Substitutions in a minibinder against an EexN family lipoprotein

The target was an EexN family lipoprotein from Flavobacteriales.

Target sequence: MKFKLFSIFALAIFATSSCSDPDAWDDEKKQVLIDKCDTEIYDCDCYVKTTVEAFPKAQDYNKTLENESANADAVEAYYQKLDGCMTE

Starting binder sequence: SISKEEYKDLHRLTMTIVFDNIRNAARILRQALGPEGEEQAQQIVDAYYAILKSIADDIDAYLKELLHQ

Folding the sequences together gives this model.
């Protein structure tokens, strides 16, 4: 009887942990941005903030950068904003 | 060696060249192929971008080597 209650709670916790909003910038998606950031060239806090401001929906970031040549104007505008994050 | 300011200037120049060429290629191909050829135009633009991006990445790697000398 006690093992059945633990199984129910574990499933509920696991199920809520598995739900993600493809539009939201959660901590996992922000960590991916941090990992991409070249710390030698950029202030990585600026890099993340600038990315989230340029693409308020994380799904739009992924879609836009998946095909950079098809989205050249948006991609260039984004890279120009990132230039403002380069350190001295 | 180069300074970080020179690296930034050359990086920005490289990226400007890449995207100016992509926009020009897209404009020329779409004018030549019309609406019926949009998919073909995009495929050729994608091929141009792949070449330019590879060159830009190599340039950037070399500039970083010069930065660290």

All structures and changes in binding described here were predicted by computation, and none was observed in an experiment.

Carrying serine in place of Phe19, the binder formed a predicted interaction far weaker than that of the reference (the best design so far, here the starting one). Phe19, in the binder's first helix, had rested against the target's Ala72, Val75, Glu76 and Tyr79. With serine, no reliable bound arrangement emerged, probably because so small and polar a side chain could not cover this largely nonpolar patch.

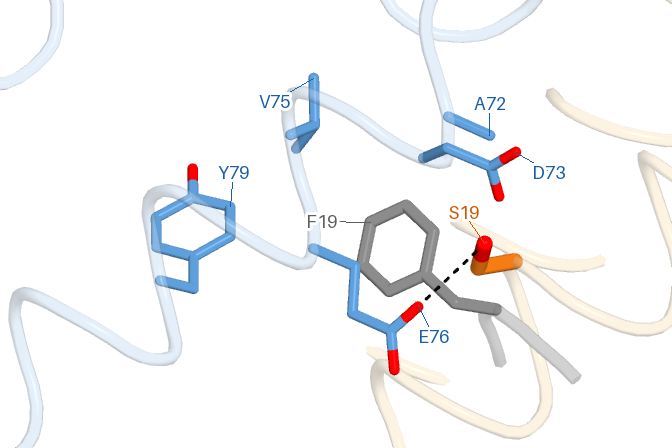
Serine in place of Phe19 near the target's Ala72, Val75, Glu76 and Tyr79, with the old side chain in gray, the new one in orange and target residues in blue. These views use one predicted model apiece and draw its polar contacts as dashes; some don't hold up in repeat predictions, and the text doesn't count them.

Phenylalanine in place of Arg23 was predicted to disfavor complex formation strongly. One helical turn beyond Phe19, the arginine had formed salt bridges with the target's Asp73 and Glu76. The ring only leaned against Asp73 and offered no charge to either carboxylate, which likely explained the loss.

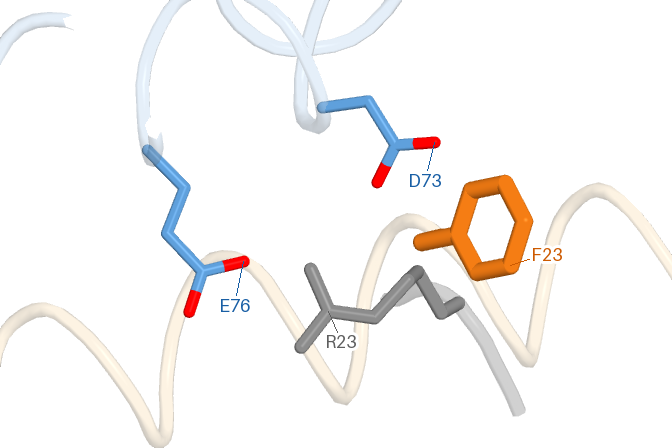
Phenylalanine in place of Arg23, beside the target's Asp73 and Glu76.

The candidate with leucine in place of Phe19 looked like a worse binder than the reference in the predictions. Leucine still touched the target's Ala72, Val75 and Glu76 but did not reach Tyr79. Elsewhere, the binder's Ile22 met the target's Ser69, while its Lys4 and Gln42 lost their packing against the target's Thr87 and Ala70, respectively. Hydrophobic character alone seemed insufficient without the ring's breadth.

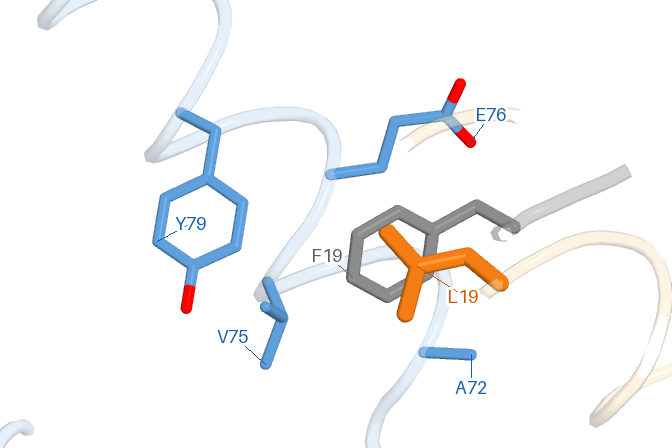
Leucine in place of Phe19, with the target's Ala72, Val75, Glu76 and Tyr79.

The sequence containing arginine in place of His11 was predicted to bind the target more tightly. Histidine, in the first helix, had lain against the target's Met86. Arginine kept that contact and added a hydrogen bond to Tyr42 in a target loop, plausibly because its longer chain could lie along the methionine and still deliver a donor farther away. The binder's Lys64 also settled against the target's Glu40, while its Lys4 lost a hydrogen bond to the Glu40 backbone and its packing with the target's Thr87. This candidate became the reference.

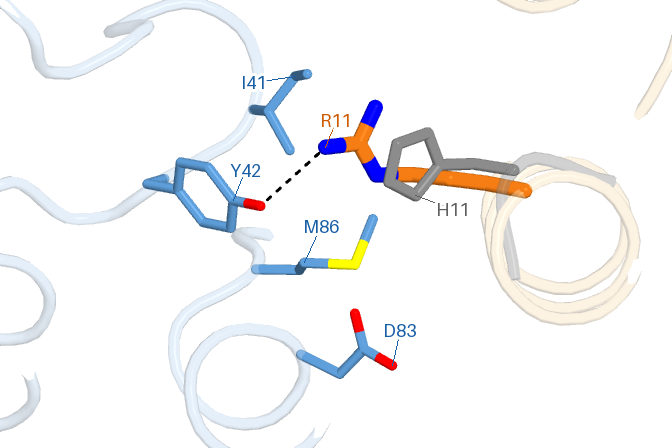
Arginine in place of His11, with the target's Ile41, Tyr42, Asp83 and Met86.

With tryptophan in place of Phe19, predicted affinity went down. The larger ring reached the same target residues, Ala72, Val75, Glu76 and Tyr79, but the binder's Met15 lost its contact with Tyr79. The extra bulk may have disturbed the packing next door, and Phe19 was kept.

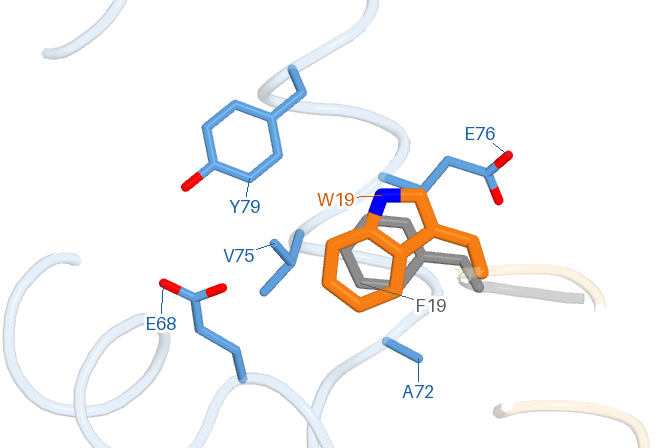
Tryptophan in place of Phe19, with the target's Ala72, Val75, Glu76 and Tyr79.

Carrying glutamate in place of Tyr49, the binder made a weaker modelled interaction than the reference did. Tyr49, in the second helix, had lain against the target's Glu68 and Ser69 and formed a hydrogen bond with Glu68. Glutamate still touched both and made hydrogen bonds to Ser69, including its backbone, but it put a negative charge close to Glu68. That repulsion apparently outweighed the gains, even with a new hydrogen bond from the binder's Gln42 to Ser69 and a salt bridge from its Lys53 to Glu68.

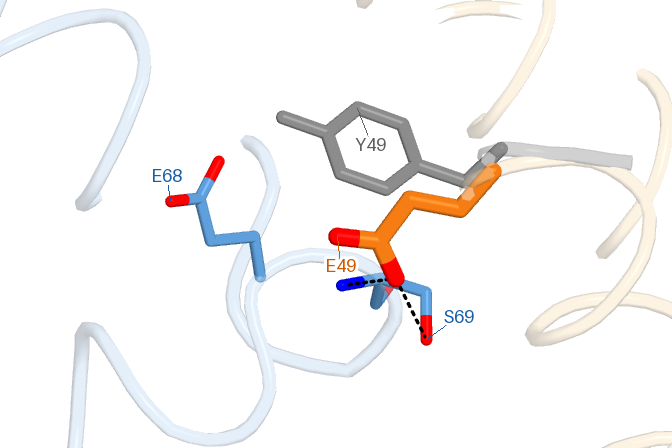
Glutamate in place of Tyr49, beside the target's Glu68 and Ser69.

Leucine in place of Phe19, now alongside Arg11, was computed to disfavor complex formation. This time it touched only the target's Ala72 and Glu76, missing both Val75 and Tyr79. The binder's Arg23 moved against Ala72, and its Lys64 came away from the target's Glu40. In both backgrounds, leucine appeared to cover too little of the patch.

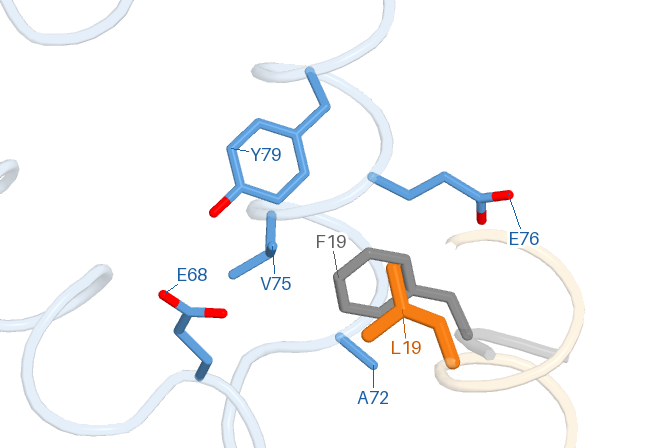
Leucine in place of Phe19, with the target's Ala72, Val75, Glu76 and Tyr79.

The candidate with valine in place of Phe19 looked like a far worse binder than the reference in the model. As with serine, the binder could not be placed on the target with confidence. Valine is nonpolar, but it was probably too short to stand in for the ring between the target's Ala72 and Tyr79, and its branching near the backbone also suits a helix less well.

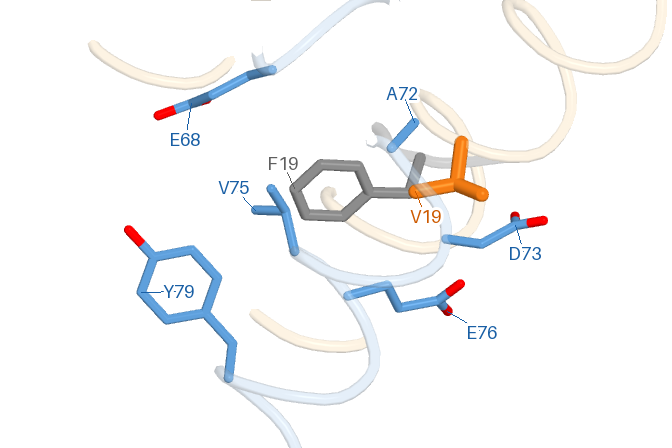
Valine in place of Phe19, with the target's Ala72, Val75, Glu76 and Tyr79.

The sequence containing threonine in place of Lys8 was expected to bind more loosely. Both side chains touched the target's Met86 from the first helix, and the only contact lost was a distant one, between the binder's Lys64 and the target's Glu40. The contacts therefore explained little. Lysine's positive charge may have been useful near the target's acidic Asp83 and Glu88.

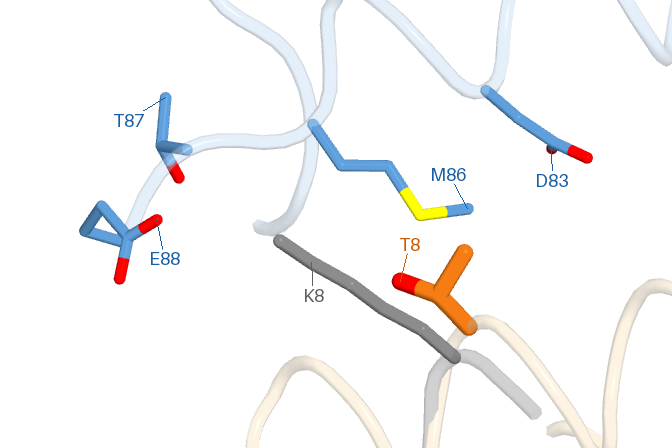
Threonine in place of Lys8, with the target's Asp83, Met86, Thr87 and Glu88.

With methionine in place of Arg12, predicted affinity stayed about level. The arginine, in the first helix, had formed a salt bridge with the target's Asp83, whereas methionine lay against Asp83 and Met86. The added packing may have made up for the lost charge pair. The reference kept Arg12.

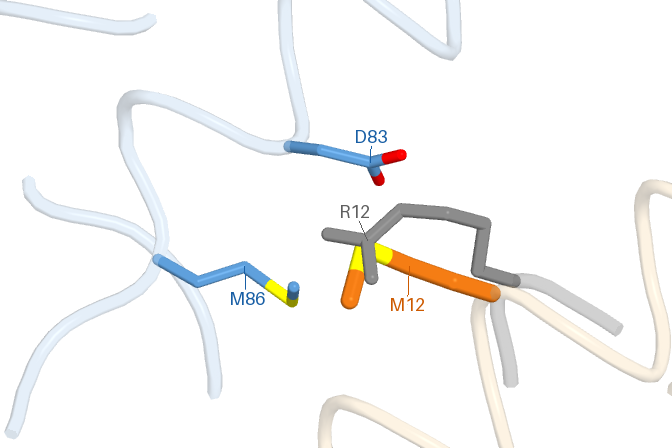
Methionine in place of Arg12, beside the target's Asp83 and Met86.

Carrying glutamate in place of Lys8, the binder was predicted to interact far more weakly than the reference. The contact with the target's Met86 again survived, so packing did not account for the result. Removing the positive charge with threonine had hurt, and reversing it hurt more, which suggested that this position sensed the negative charge around the target's Asp83 and Glu88.

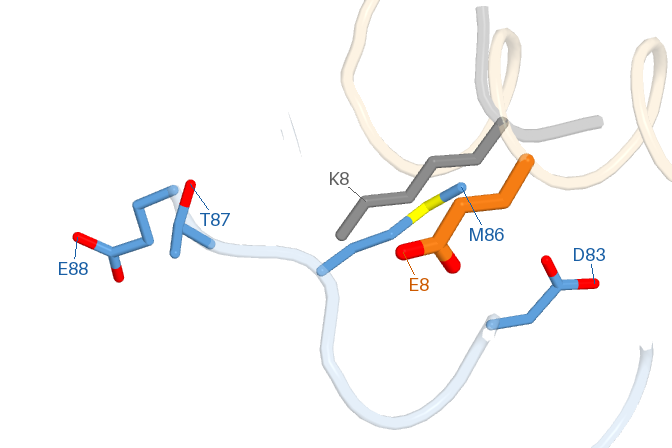
Glutamate in place of Lys8, with the target's Asp83, Met86, Thr87 and Glu88.

Arginine in place of Met15 was predicted to favor complex formation. Methionine, one turn before Phe19, had touched only the target's Tyr79. Arginine kept that contact, extended along Gln80, donated a hydrogen bond to the Tyr79 backbone and formed a salt bridge with Asp83. The binder's Arg12 gave up its own salt bridge to Asp83, so the benefit probably came from combining that charge pair with broader packing and a backbone bond. This candidate became the reference.

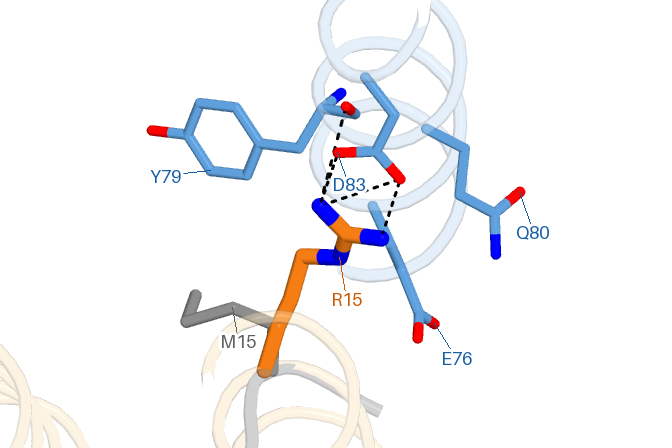
Arginine in place of Met15, with the target's Tyr79, Gln80 and Asp83.

The candidate with methionine in place of Arg12, now alongside Arg15, looked neither better nor worse than the reference in predicted binding. Arg12 by then merely rested against the target's Asp83, and methionine did the same. With Arg15 supplying the salt bridge, a charge at position 12 seemed dispensable, but the substitution offered no gain and was not kept.

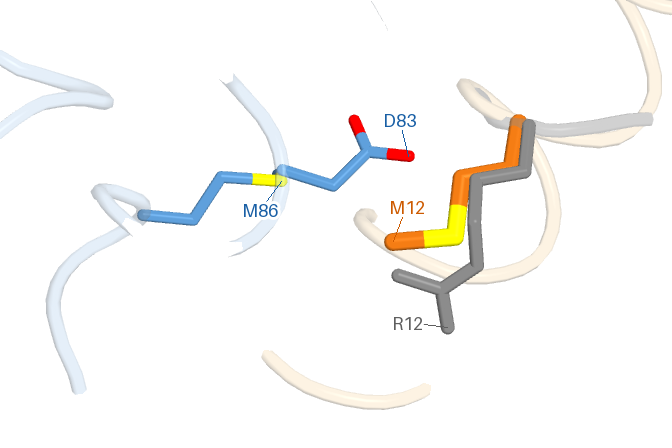
Methionine in place of Arg12, beside the target's Asp83 and Met86.

The sequence containing leucine in place of Asp46 bound with essentially unchanged tightness in the model. Asp46, in the second helix, had formed a hydrogen bond with the target's Ser69, while leucine only grazed Asn67 and Ser69. The binder's Gln42 lost contact with the target's Ala70, and its Arg12 regained the salt bridge to Asp83. Either the hydrogen bond was worth little or these shifts offset its loss. Asp46 stayed.

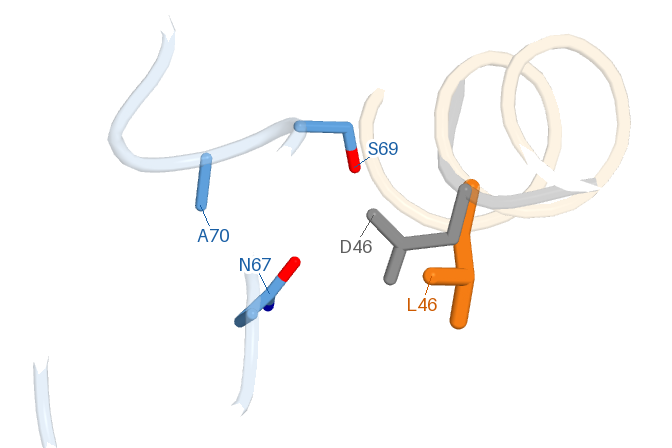
Leucine in place of Asp46, near the target's Asn67, Ser69 and Ala70.

With glycine in place of Tyr49, predicted affinity was about flat. The ring's packing against the target's Glu68 and Ser69 and its hydrogen bond to Glu68 disappeared, leaving only a faint contact with Ser69. The binder's Asp46 switched its hydrogen bond from Ser69 to the target's Asn67, and its Lys4 met the target's Glu88. Since the whole side chain could go, the earlier loss with glutamate more likely reflected the added charge than the missing tyrosine. The reference was unchanged.

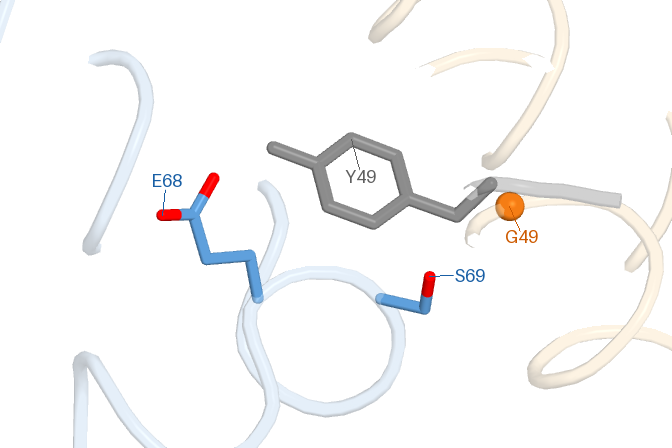
Glycine in place of Tyr49, beside the target's Glu68 and Ser69.

Carrying glycine in place of Leu10, the binder formed a stronger predicted interaction than the reference did. Neither residue made a lasting contact with the target from this spot in the first helix, and no contacts changed elsewhere, so the interface did not explain the gain. Glycine usually destabilizes a helix, which made this a poor basis for a general rule. The candidate became the reference.

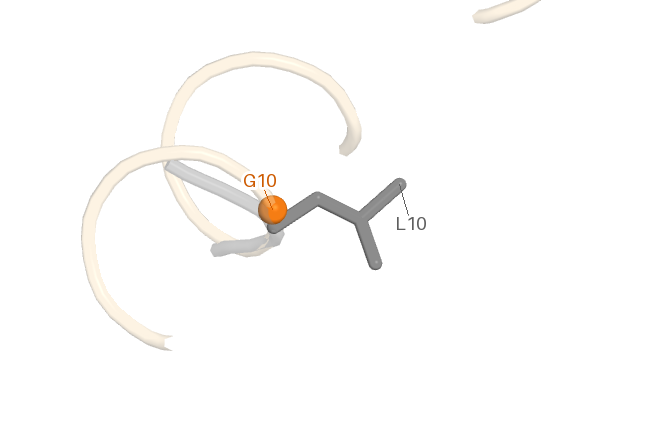
Glycine in place of Leu10, with no target residue near enough to be drawn.

Tyrosine in place of Phe19 was predicted to disfavor complex formation. It preserved the ring's contacts with the target's Ala72, Val75, Glu76 and Tyr79 and added a hydrogen bond to Glu68. The binder's Lys8 gained a salt bridge with the target's Glu88, and its Asp20 no longer sat close to the like-charged Glu76, although its Lys64 lost packing against the target's Glu40. These mostly favorable changes did not explain the outcome. The hydroxyl may have been costly to bury or may have shifted the ring, and Phe19 was retained.

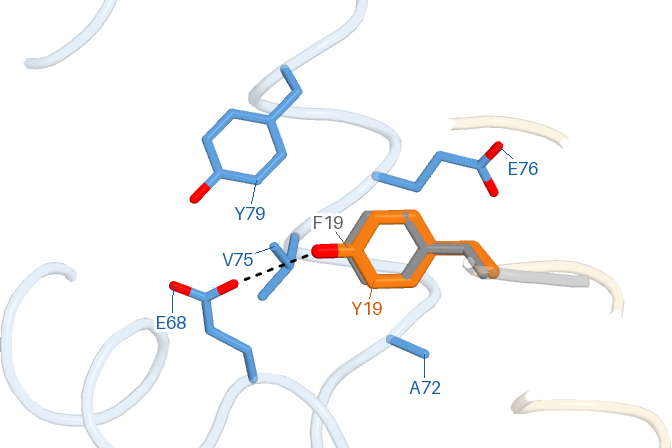
Tyrosine in place of Phe19, with the target's Glu68, Ala72, Val75, Glu76 and Tyr79.

The best design overall carried glycine in place of Leu10, arginine in place of His11 and arginine in place of Met15. It was predicted to bind far better than the starting design, and its interface was modelled with confidence.

Final binder sequence: SISKEEYKDGRRLTRTIVFDNIRNAARILRQALGPEGEEQAQQIVDAYYAILKSIADDIDAYLKELLHQ

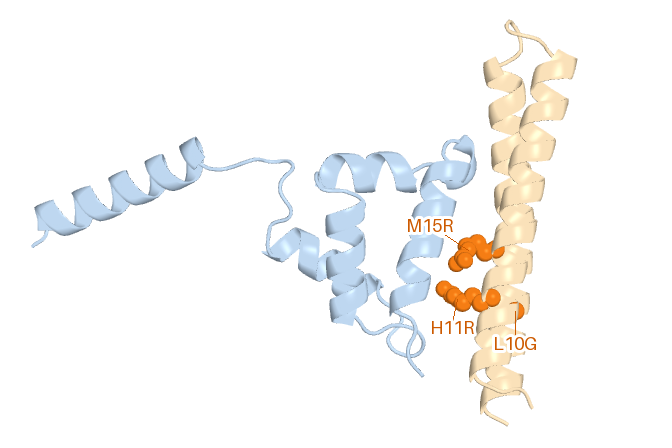
The whole final complex, with the target in pale blue, the binder in pale orange and the side chains that differ from the start as orange spheres.

Overall, the predictions favored a phenylalanine anchor flanked by long, positively charged side chains along the binder's first helix. Position 19 needed that ring against the target's Ala72, Val75, Glu76 and Tyr79: leucine, tryptophan and tyrosine all fell short, and serine and valine were far worse. Arginine was favored at position 23 for the target's Asp73 and Glu76, at position 15 for its Tyr79, Gln80 and Asp83, and at position 11 for its Tyr42 and Met86. Lysine was preferred at position 8, beside the target's Met86 and its acidic neighbors.

Binder positions 12, 46 and 49 were more forgiving, accepting methionine, leucine and glycine, respectively, with little predicted change, while glycine at position 10 helped for no evident reason. The predictions argued against resizing or adding a hydroxyl to the ring at position 19, giving up the positive charge at 8 or 23, and presenting a carboxylate to this acidic surface from 8 or 49, even where it brought new hydrogen bonds.